User: Which surface of the target does this nanobody cover? The target is a DUF4325 domain-containing protein from unclassified Bdellovibrionales.

Target: MKILMMNKYGSVLTGREFGKDTMEKIARNIEYPVCLDFLGVNSLGSSFADEVIIPIAKNQQNKITVQNVKTAVWDCLQDVATDGGIEIDRSIT

Starting nanobody: QVQLQESGGGLVQPGGSLRLSCAASGSVSSVSFYGWYRQPPGKQREWVATILASGSTMYADSVKGRFAISRDNAKNTVYLQMNDLKPEDTAVYYCNAWVGSRESWGQGTQVTVSS

Predicted complex (target, then binder):
Amino acid sequence: MKILMMNKYGSVLTGREFGKDTMEKIARNIEYPVCLDFLGVNSLGSSFADEVIIPIAKNQQNKITVQNVKTAVWDCLQDVATDGGIEIDRSIT
Amino acid sequence: QVQLQESGGGLVQPGGSLRLSCAASGSVSSVSFYGWYRQPPGKQREWVATILASGSTMYADSVKGRFAISRDNAKNTVYLQMNDLKPEDTAVYYCNAWVGSRESWGQGTQVTVSS
Repeated sequence: MKILMMNKYGSVLTGREFGKDTMEKIARNIEYPVCLDFLGVNSLGSSFADEVIIPIAKNQQNKITVQNVKTAVWDCLQDVATDGGIEIDRSIT
Repeated sequence: QVQLQESGGGLVQPGGSLRLSCAASGSVSSVSFYGWYRQPPGKQREWVATILASGSTMYADSVKGRFAISRDNAKNTVYLQMNDLKPEDTAVYYCNAWVGSRESWGQGTQVTVSS
């Protein structure tokens, strides 16, 4: 499993159009499966997560692994995972 | 730094079993997860399995139900139990580990499945 650093795209990851643009950049070079690292990410919006997290999970057996998540980011990820019907795990506690 | 050494590769007949080992040393308490990859002859390296620090496991579709990743924390060793082996499983098998954003690899062990 490879690590994808989400802080490359900013500390505030919100908005559907920003999510679509970000996923387009990610898709060029992604090697599945990935763990998403949220170090330095302070905010995550559900619309951004819909456009990035769901497509990634669909390419890796409906599962996503995350790490270095602040509480607010984790709460958003869990809500998006539940609504999107994907499994989410943390790789470190 | 984490150092990784694979062992247990060899020649096996189709339908046979083999267990690979990956001995980890160094900063092993900092490892986020371990994985196995393989490189078939003339092909790119491909993911096989991952084990998280929590013990959760994930598998490539091509090996699901035939291979099992596990670990022994007392020995700092990760295993890949390979059952019902097929000629398509012939590859160099690599163990890897992640510490933060850094990836470490072993040198590989050859598995050959042939009559």

Model: It covers the target's N-terminal Met1, Lys2 and Ile3, nearby strand residues including Cys35, Thr65 and Gln67, and the surrounding loops. Both chains are numbered sequentially, without an antibody scheme. All structures and outcomes here are model predictions, untested by experiment. Each design is compared with the baseline, the best one so far.

User: What happens with arginine in place of Ser32 and lysine in place of Phe33, both in the binder's CDR1?

Model: Ser32 grazes target Gln67, Ser91 and Ile92, while Phe33 rests against target Met1, Ile3 and Cys35. The pair brings a large predicted loss, and no reliable pose emerges. A charge on that nonpolar patch may be costly, but the two changes cannot be judged separately.

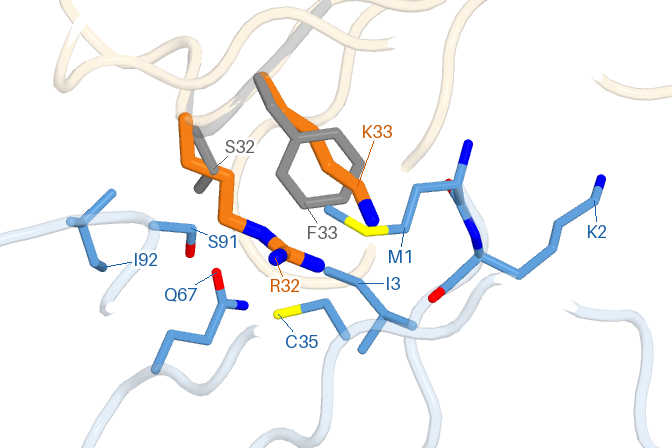
Arginine in place of Ser32 and lysine in place of Phe33 are overlaid on the earlier pose, with old side chains gray, new ones orange, and target residues, including Met1, Ile3, Cys35 and Gln67, blue. Dashes in these pictures mark polar contacts in a single prediction; the text goes by what most predictions agree on, which may be fewer bonds.

User: And phenylalanine in place of Tyr59, with alanine in place of Trp98?

Model: In CDR2, Tyr59 hydrogen-bonds through its backbone to target Gln61. In CDR3, Trp98 bonds to the backbone of target Met1 and lies against Lys2 and Ile3. This design is superior by the score and becomes the baseline. Phe59 keeps the backbone bond, which needs no hydroxyl, and Ala98 touches only Ile3. Perhaps tryptophan crowds the site, though either change could be responsible.

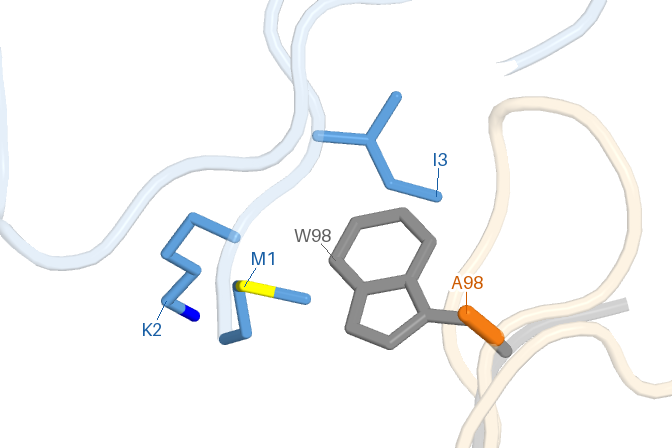
Alanine in place of Trp98 is shown beside target Met1, Lys2 and Ile3.

User: What about histidine in place of Leu52?

Model: This CDR2 leucine sits against target Thr65 and Ser91. The change is computed to be strongly unfavorable, leaving the binder's placement uncertain. A flat, polar ring probably cannot reproduce leucine's branched, nonpolar fit.

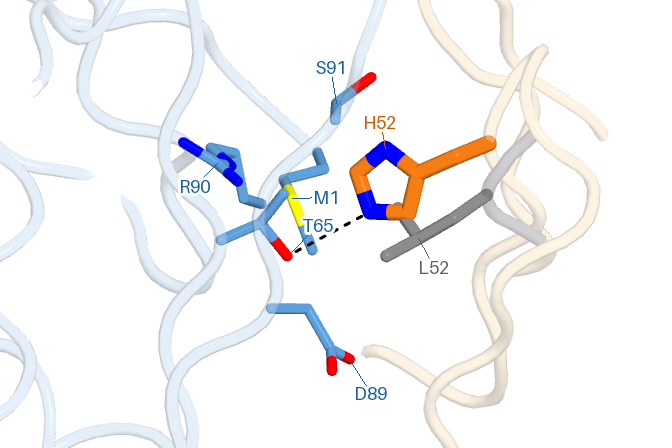
Histidine in place of Leu52 appears near target Thr65, Asp89 and Ser91.

User: How does methionine in place of Phe33 fare?

Model: The ring covers target Met1, Ile3 and Cys35. With methionine, the design is far inferior by the score and has no dependable pose. Methionine is nonpolar but flexible, so hydrophobicity alone seems insufficient here.

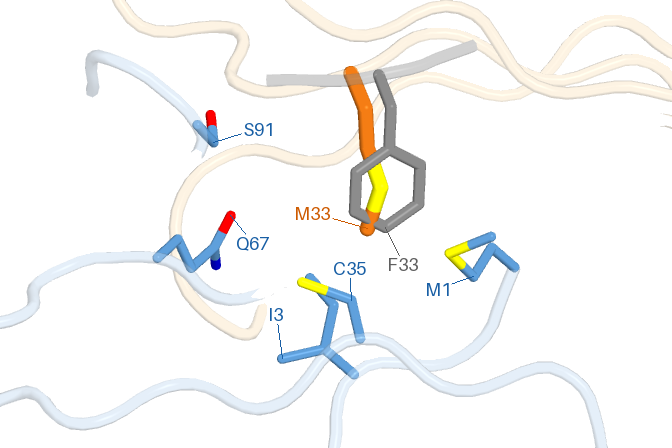
Methionine in place of Phe33 is drawn with target Met1, Ile3 and Cys35.

User: Suppose there is serine in place of Phe33 and threonine in place of Ser101?

Model: Phe33 lies on that same patch, and Ser101, in CDR3, contacts target Met5. The predicted loss is large, and the complex cannot be modelled with confidence. Losing the ring is a plausible cause, although the threonine's share is unknown.

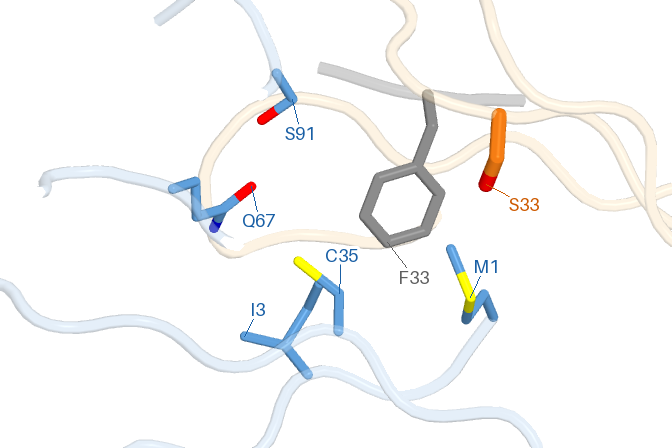
Serine in place of Phe33 is shown with target Met1, Ile3 and Cys35.

User: What does threonine in place of Ser56 do?

Model: Ser56, in CDR2, only brushes target Asp89. The change is computed to be highly unfavorable. Threonine brushes the same residue, so the contacts do not explain the result.

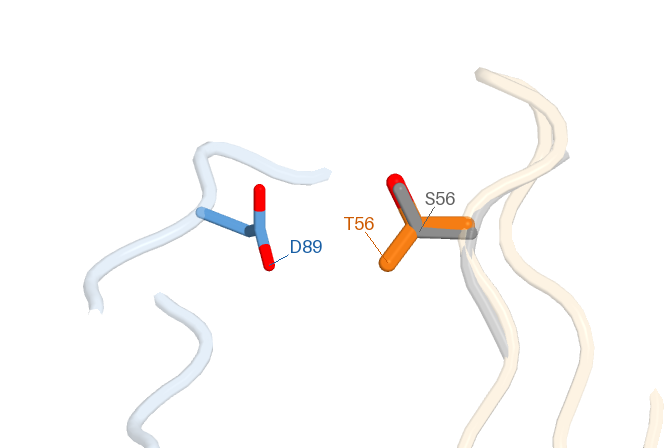
Threonine in place of Ser56 appears beside target Asp89.

User: And phenylalanine in place of Met58?

Model: In the baseline, this CDR2 methionine lightly touches target Met1, Pro33, Gln60, Lys63 and Thr65. The design is inferior by the score. The ring settles against Lys63, but may adapt to the surface less well than a flexible chain.

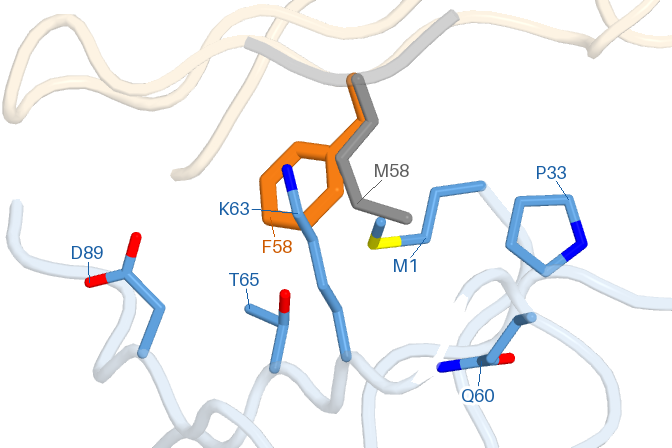
Phenylalanine in place of Met58 is drawn near target Pro33, Lys63 and Thr65.

User: What comes of alanine in place of Phe33?

Model: Phe33 spans target Met1, Ile3 and Cys35, and trimming it gives a large predicted loss. Alanine scarcely reaches Met1. Binder Asn96 and Glu103 gain contacts with that residue, but Thr50 loses its own, and hydrogen bonds from binder Ser32 to target Gln67 and binder Asp61 to target Gln61 disappear. The ring appears to position the wider interface.

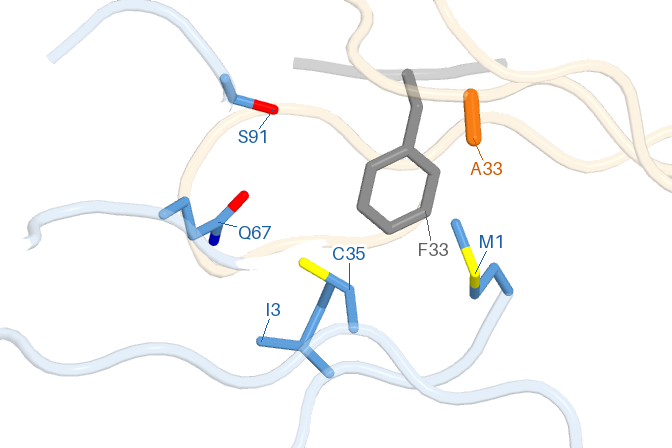
Alanine in place of Phe33 is shown with target Met1, Ile3 and Cys35.

User: How about threonine in place of Gly100?

Model: The backbone of this CDR3 glycine hydrogen-bonds to target Gln67. The change is computed to be favorable and joins the baseline. That bond persists, while target Asp89 gains packing from binder Leu52 and a hydrogen bond from binder Ser56. Threonine restricts backbone motion more than glycine, which may subtly reseat the binder.

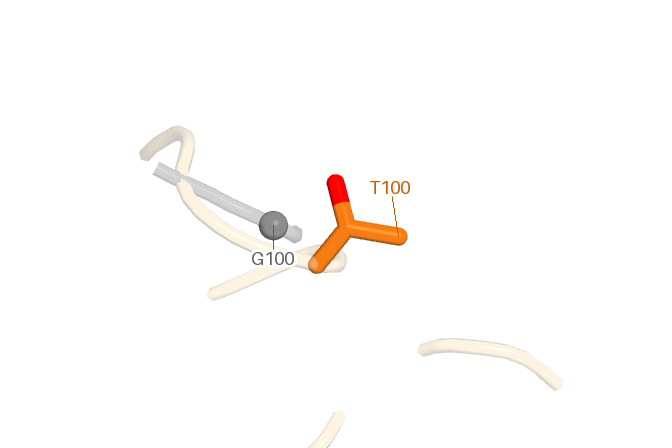
Threonine in place of Gly100 is shown with no target residue near enough to draw.

User: What follows from glycine in place of Ser30?

Model: Ser30, in CDR1, makes glancing contact with target Thr93. The result is a predicted gain, and the change is carried forward. Glycine's contact is just as faint, but binder Tyr37 now presses on target Met1, binder Asn96 bonds to the Met1 backbone, and binder Ser101 bonds to target Asn68. Added loop freedom may permit these adjustments.

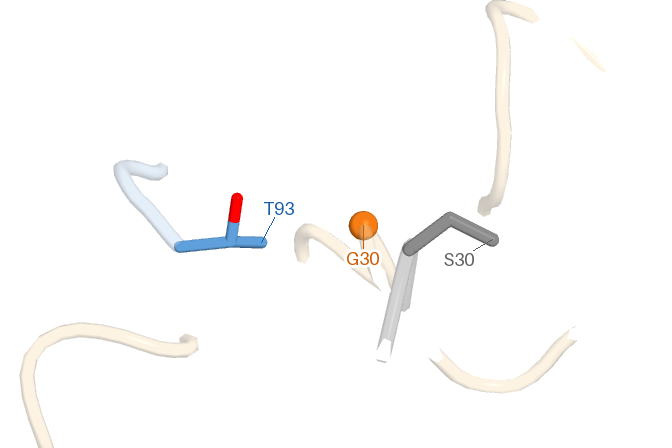
Glycine in place of Ser30 appears near target Thr93.

User: And arginine in place of Leu52?

Model: Leu52 now rests on target Thr65 and Asp89. By the score, this design is far inferior. Arginine instead lies against target Asp83 and bonds to its backbone, in a different pose. The long, charged chain apparently does not fit leucine's site, despite the acidic Asp89 there.

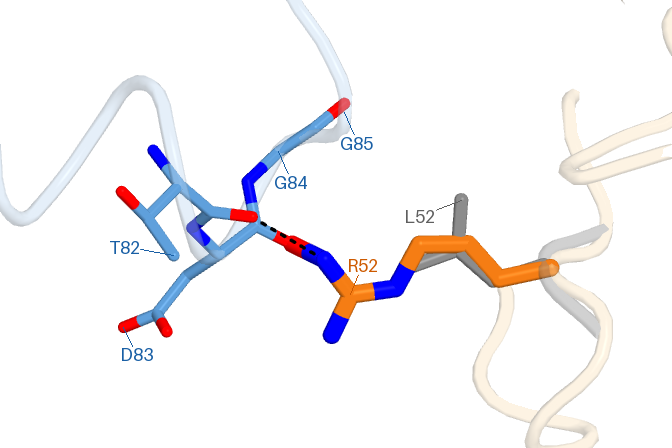
Arginine in place of Leu52 is shown near target Thr82, Asp83 and Gly84, with the old binder overlaid on the new pose.

User: What is the effect of leucine in place of Ser32?

Model: In this baseline, Ser32 hydrogen-bonds to target Gln67. A large predicted loss follows. Leucine contacts target Gln67, Ser91, Ile92 and Thr93 and makes a backbone bond to Ser91, while binder Thr100 regains a backbone bond to Gln67 that the baseline lacks. However, the serine's bond is gone, as is the one from binder Asn96 to target Met1. The extra contacts may not repay the polar pairings they displace.

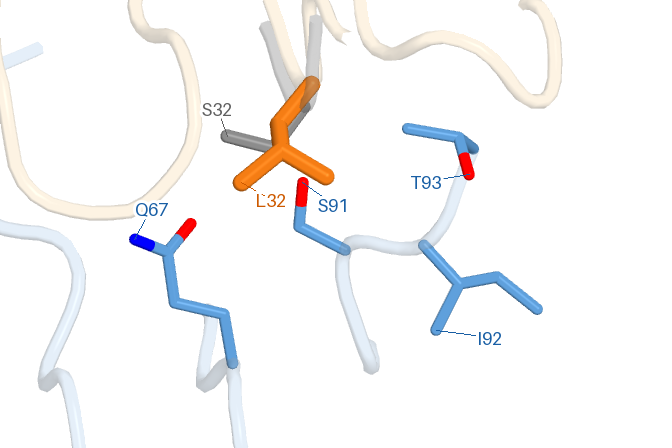
Leucine in place of Ser32 is drawn with target Gln67, Ser91, Ile92 and Thr93.

User: How does proline in place of Leu52 do?

Model: Leucine leans on target Thr65 and Asp89, and this replacement is computed to be very unfavorable. Proline holds no lasting contact with the target. It is probably too short, and may also distort CDR2.

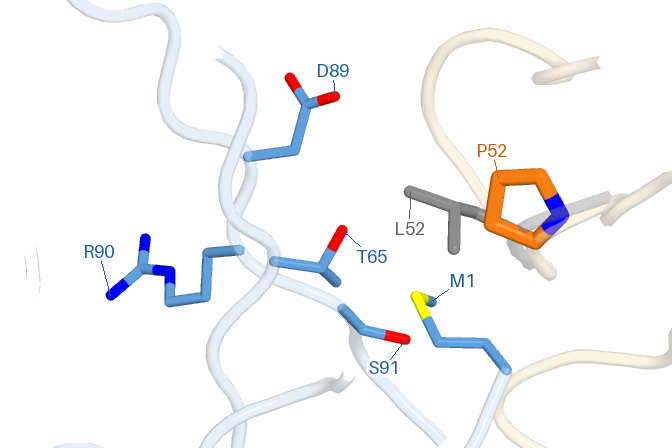
Proline in place of Leu52 appears with target Thr65 and Asp89.

User: What about threonine in place of Phe33?

Model: Phe33 still covers target Met1, Ile3 and Cys35. Threonine brings a large predicted loss, with no trustworthy pose. A small, partly polar side chain presumably leaves too much of the patch uncovered.

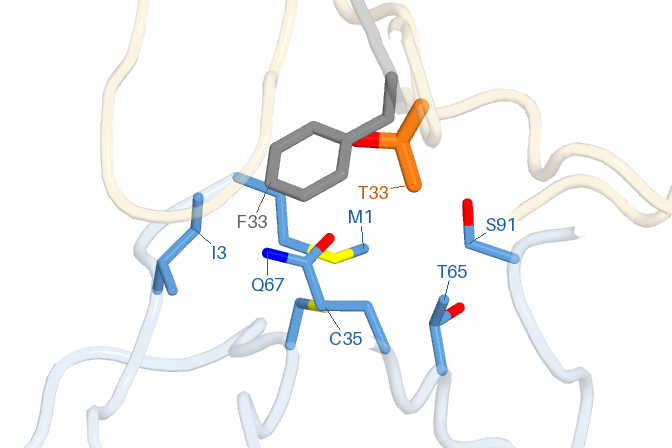
Threonine in place of Phe33 is shown near target Met1, Ile3 and Cys35.

User: And tyrosine in place of Leu52?

Model: Leucine's partners are again target Thr65 and Asp89. The design is far inferior by the score, and its docking is uncertain. The bulky ring likely mismatches a space suited to leucine.

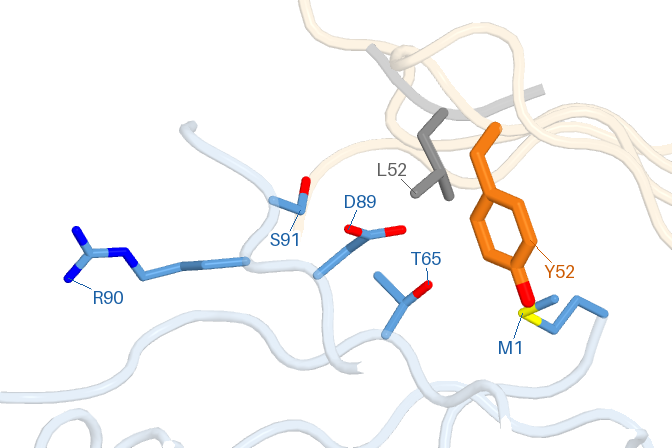
Tyrosine in place of Leu52 is drawn beside target Thr65 and Asp89.

User: What happens with isoleucine in place of Thr50?

Model: Thr50, in CDR2, sits against target Met1. The predicted loss is large, and no convincing pose remains. Both side chains branch near the backbone, so the added bulk or the missing hydroxyl may be responsible.

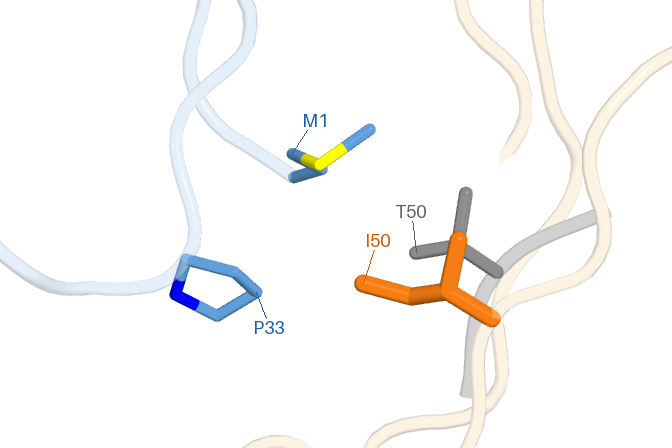
Isoleucine in place of Thr50 appears with target Met1 and Pro33.

User: How does tryptophan in place of Phe33 fare?

Model: The phenyl ring contacts target Met1, Ile3 and Cys35. Enlarging it is computed to be strongly unfavorable. Tryptophan reaches the same residues, and binder Thr100 gains a backbone bond to target Gln67. Yet binder Ser32, Asn96 and Ala98 lose their respective contacts with target Gln67, Met1 and Ile3, suggesting that the larger ring pushes its neighbors out of position.

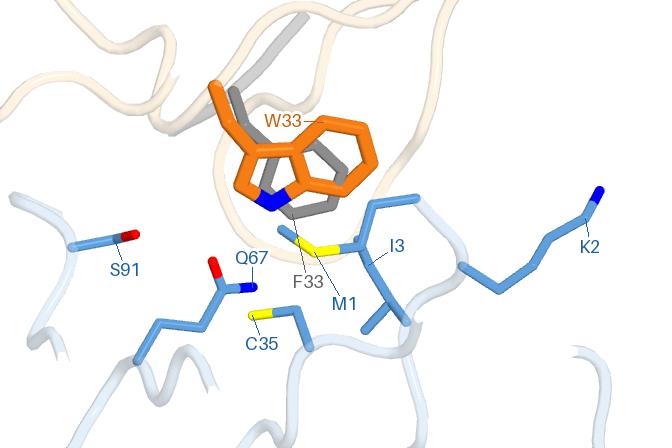
Tryptophan in place of Phe33 is shown with target Met1, Ile3, Cys35 and Gln67.

User: Which design is best overall?

Model: It has glycine in place of Ser30, phenylalanine in place of Tyr59, alanine in place of Trp98 and threonine in place of Gly100. It is far superior to the start by the score, and its interface is predicted with confidence.

Its sequence is: QVQLQESGGGLVQPGGSLRLSCAASGSVSGVSFYGWYRQPPGKQREWVATILASGSTMFADSVKGRFAISRDNAKNTVYLQMNDLKPEDTAVYYCNAAVTSRESWGQGTQVTVSS

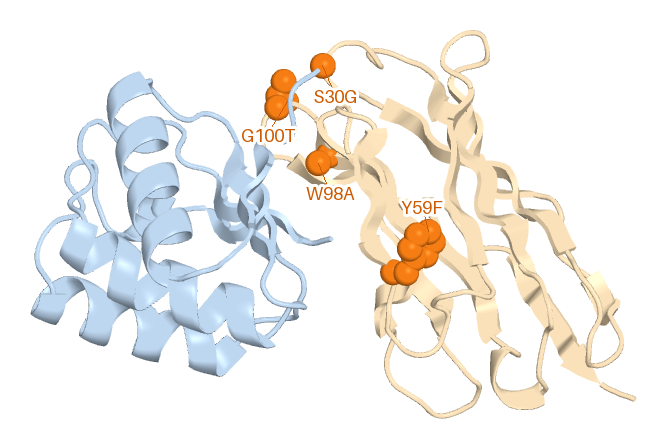
The whole final complex shows the target in pale blue and the binder in pale orange, with side chains that differ from the start as orange spheres.

User: What does this target want from a binder?

Model: The predictions favor a close fit around its N-terminus. Binder Phe33 covers target Met1, Ile3 and Cys35, where smaller, flexible and larger replacements all fare much worse. Binder Tyr37, Thr50 and Asn96 surround Met1, and binder Glu103 forms a salt bridge with target Lys2. Against target Thr65 and Asp89, the branched, nonpolar Leu52 is preferred to aromatic rings, arginine or proline.

Small hydroxyl-bearing side chains are favored at binder positions 32, 50 and 56, with the two serines bonding to target Gln67 and Asp89. Extra bulk there is best avoided, and flexible Met58 suits target Lys63 better than phenylalanine does. Binder Trp47 on target Pro33 and Asp61 on target Gln61 extend the interface, though no design varies them.

The predicted gains come from alanine at binder position 98 together with phenylalanine at 59, and from threonine at 100 and glycine at 30, which both seem to act indirectly. The predictions thus favor keeping Phe33 and Leu52 while adjusting the loops around them.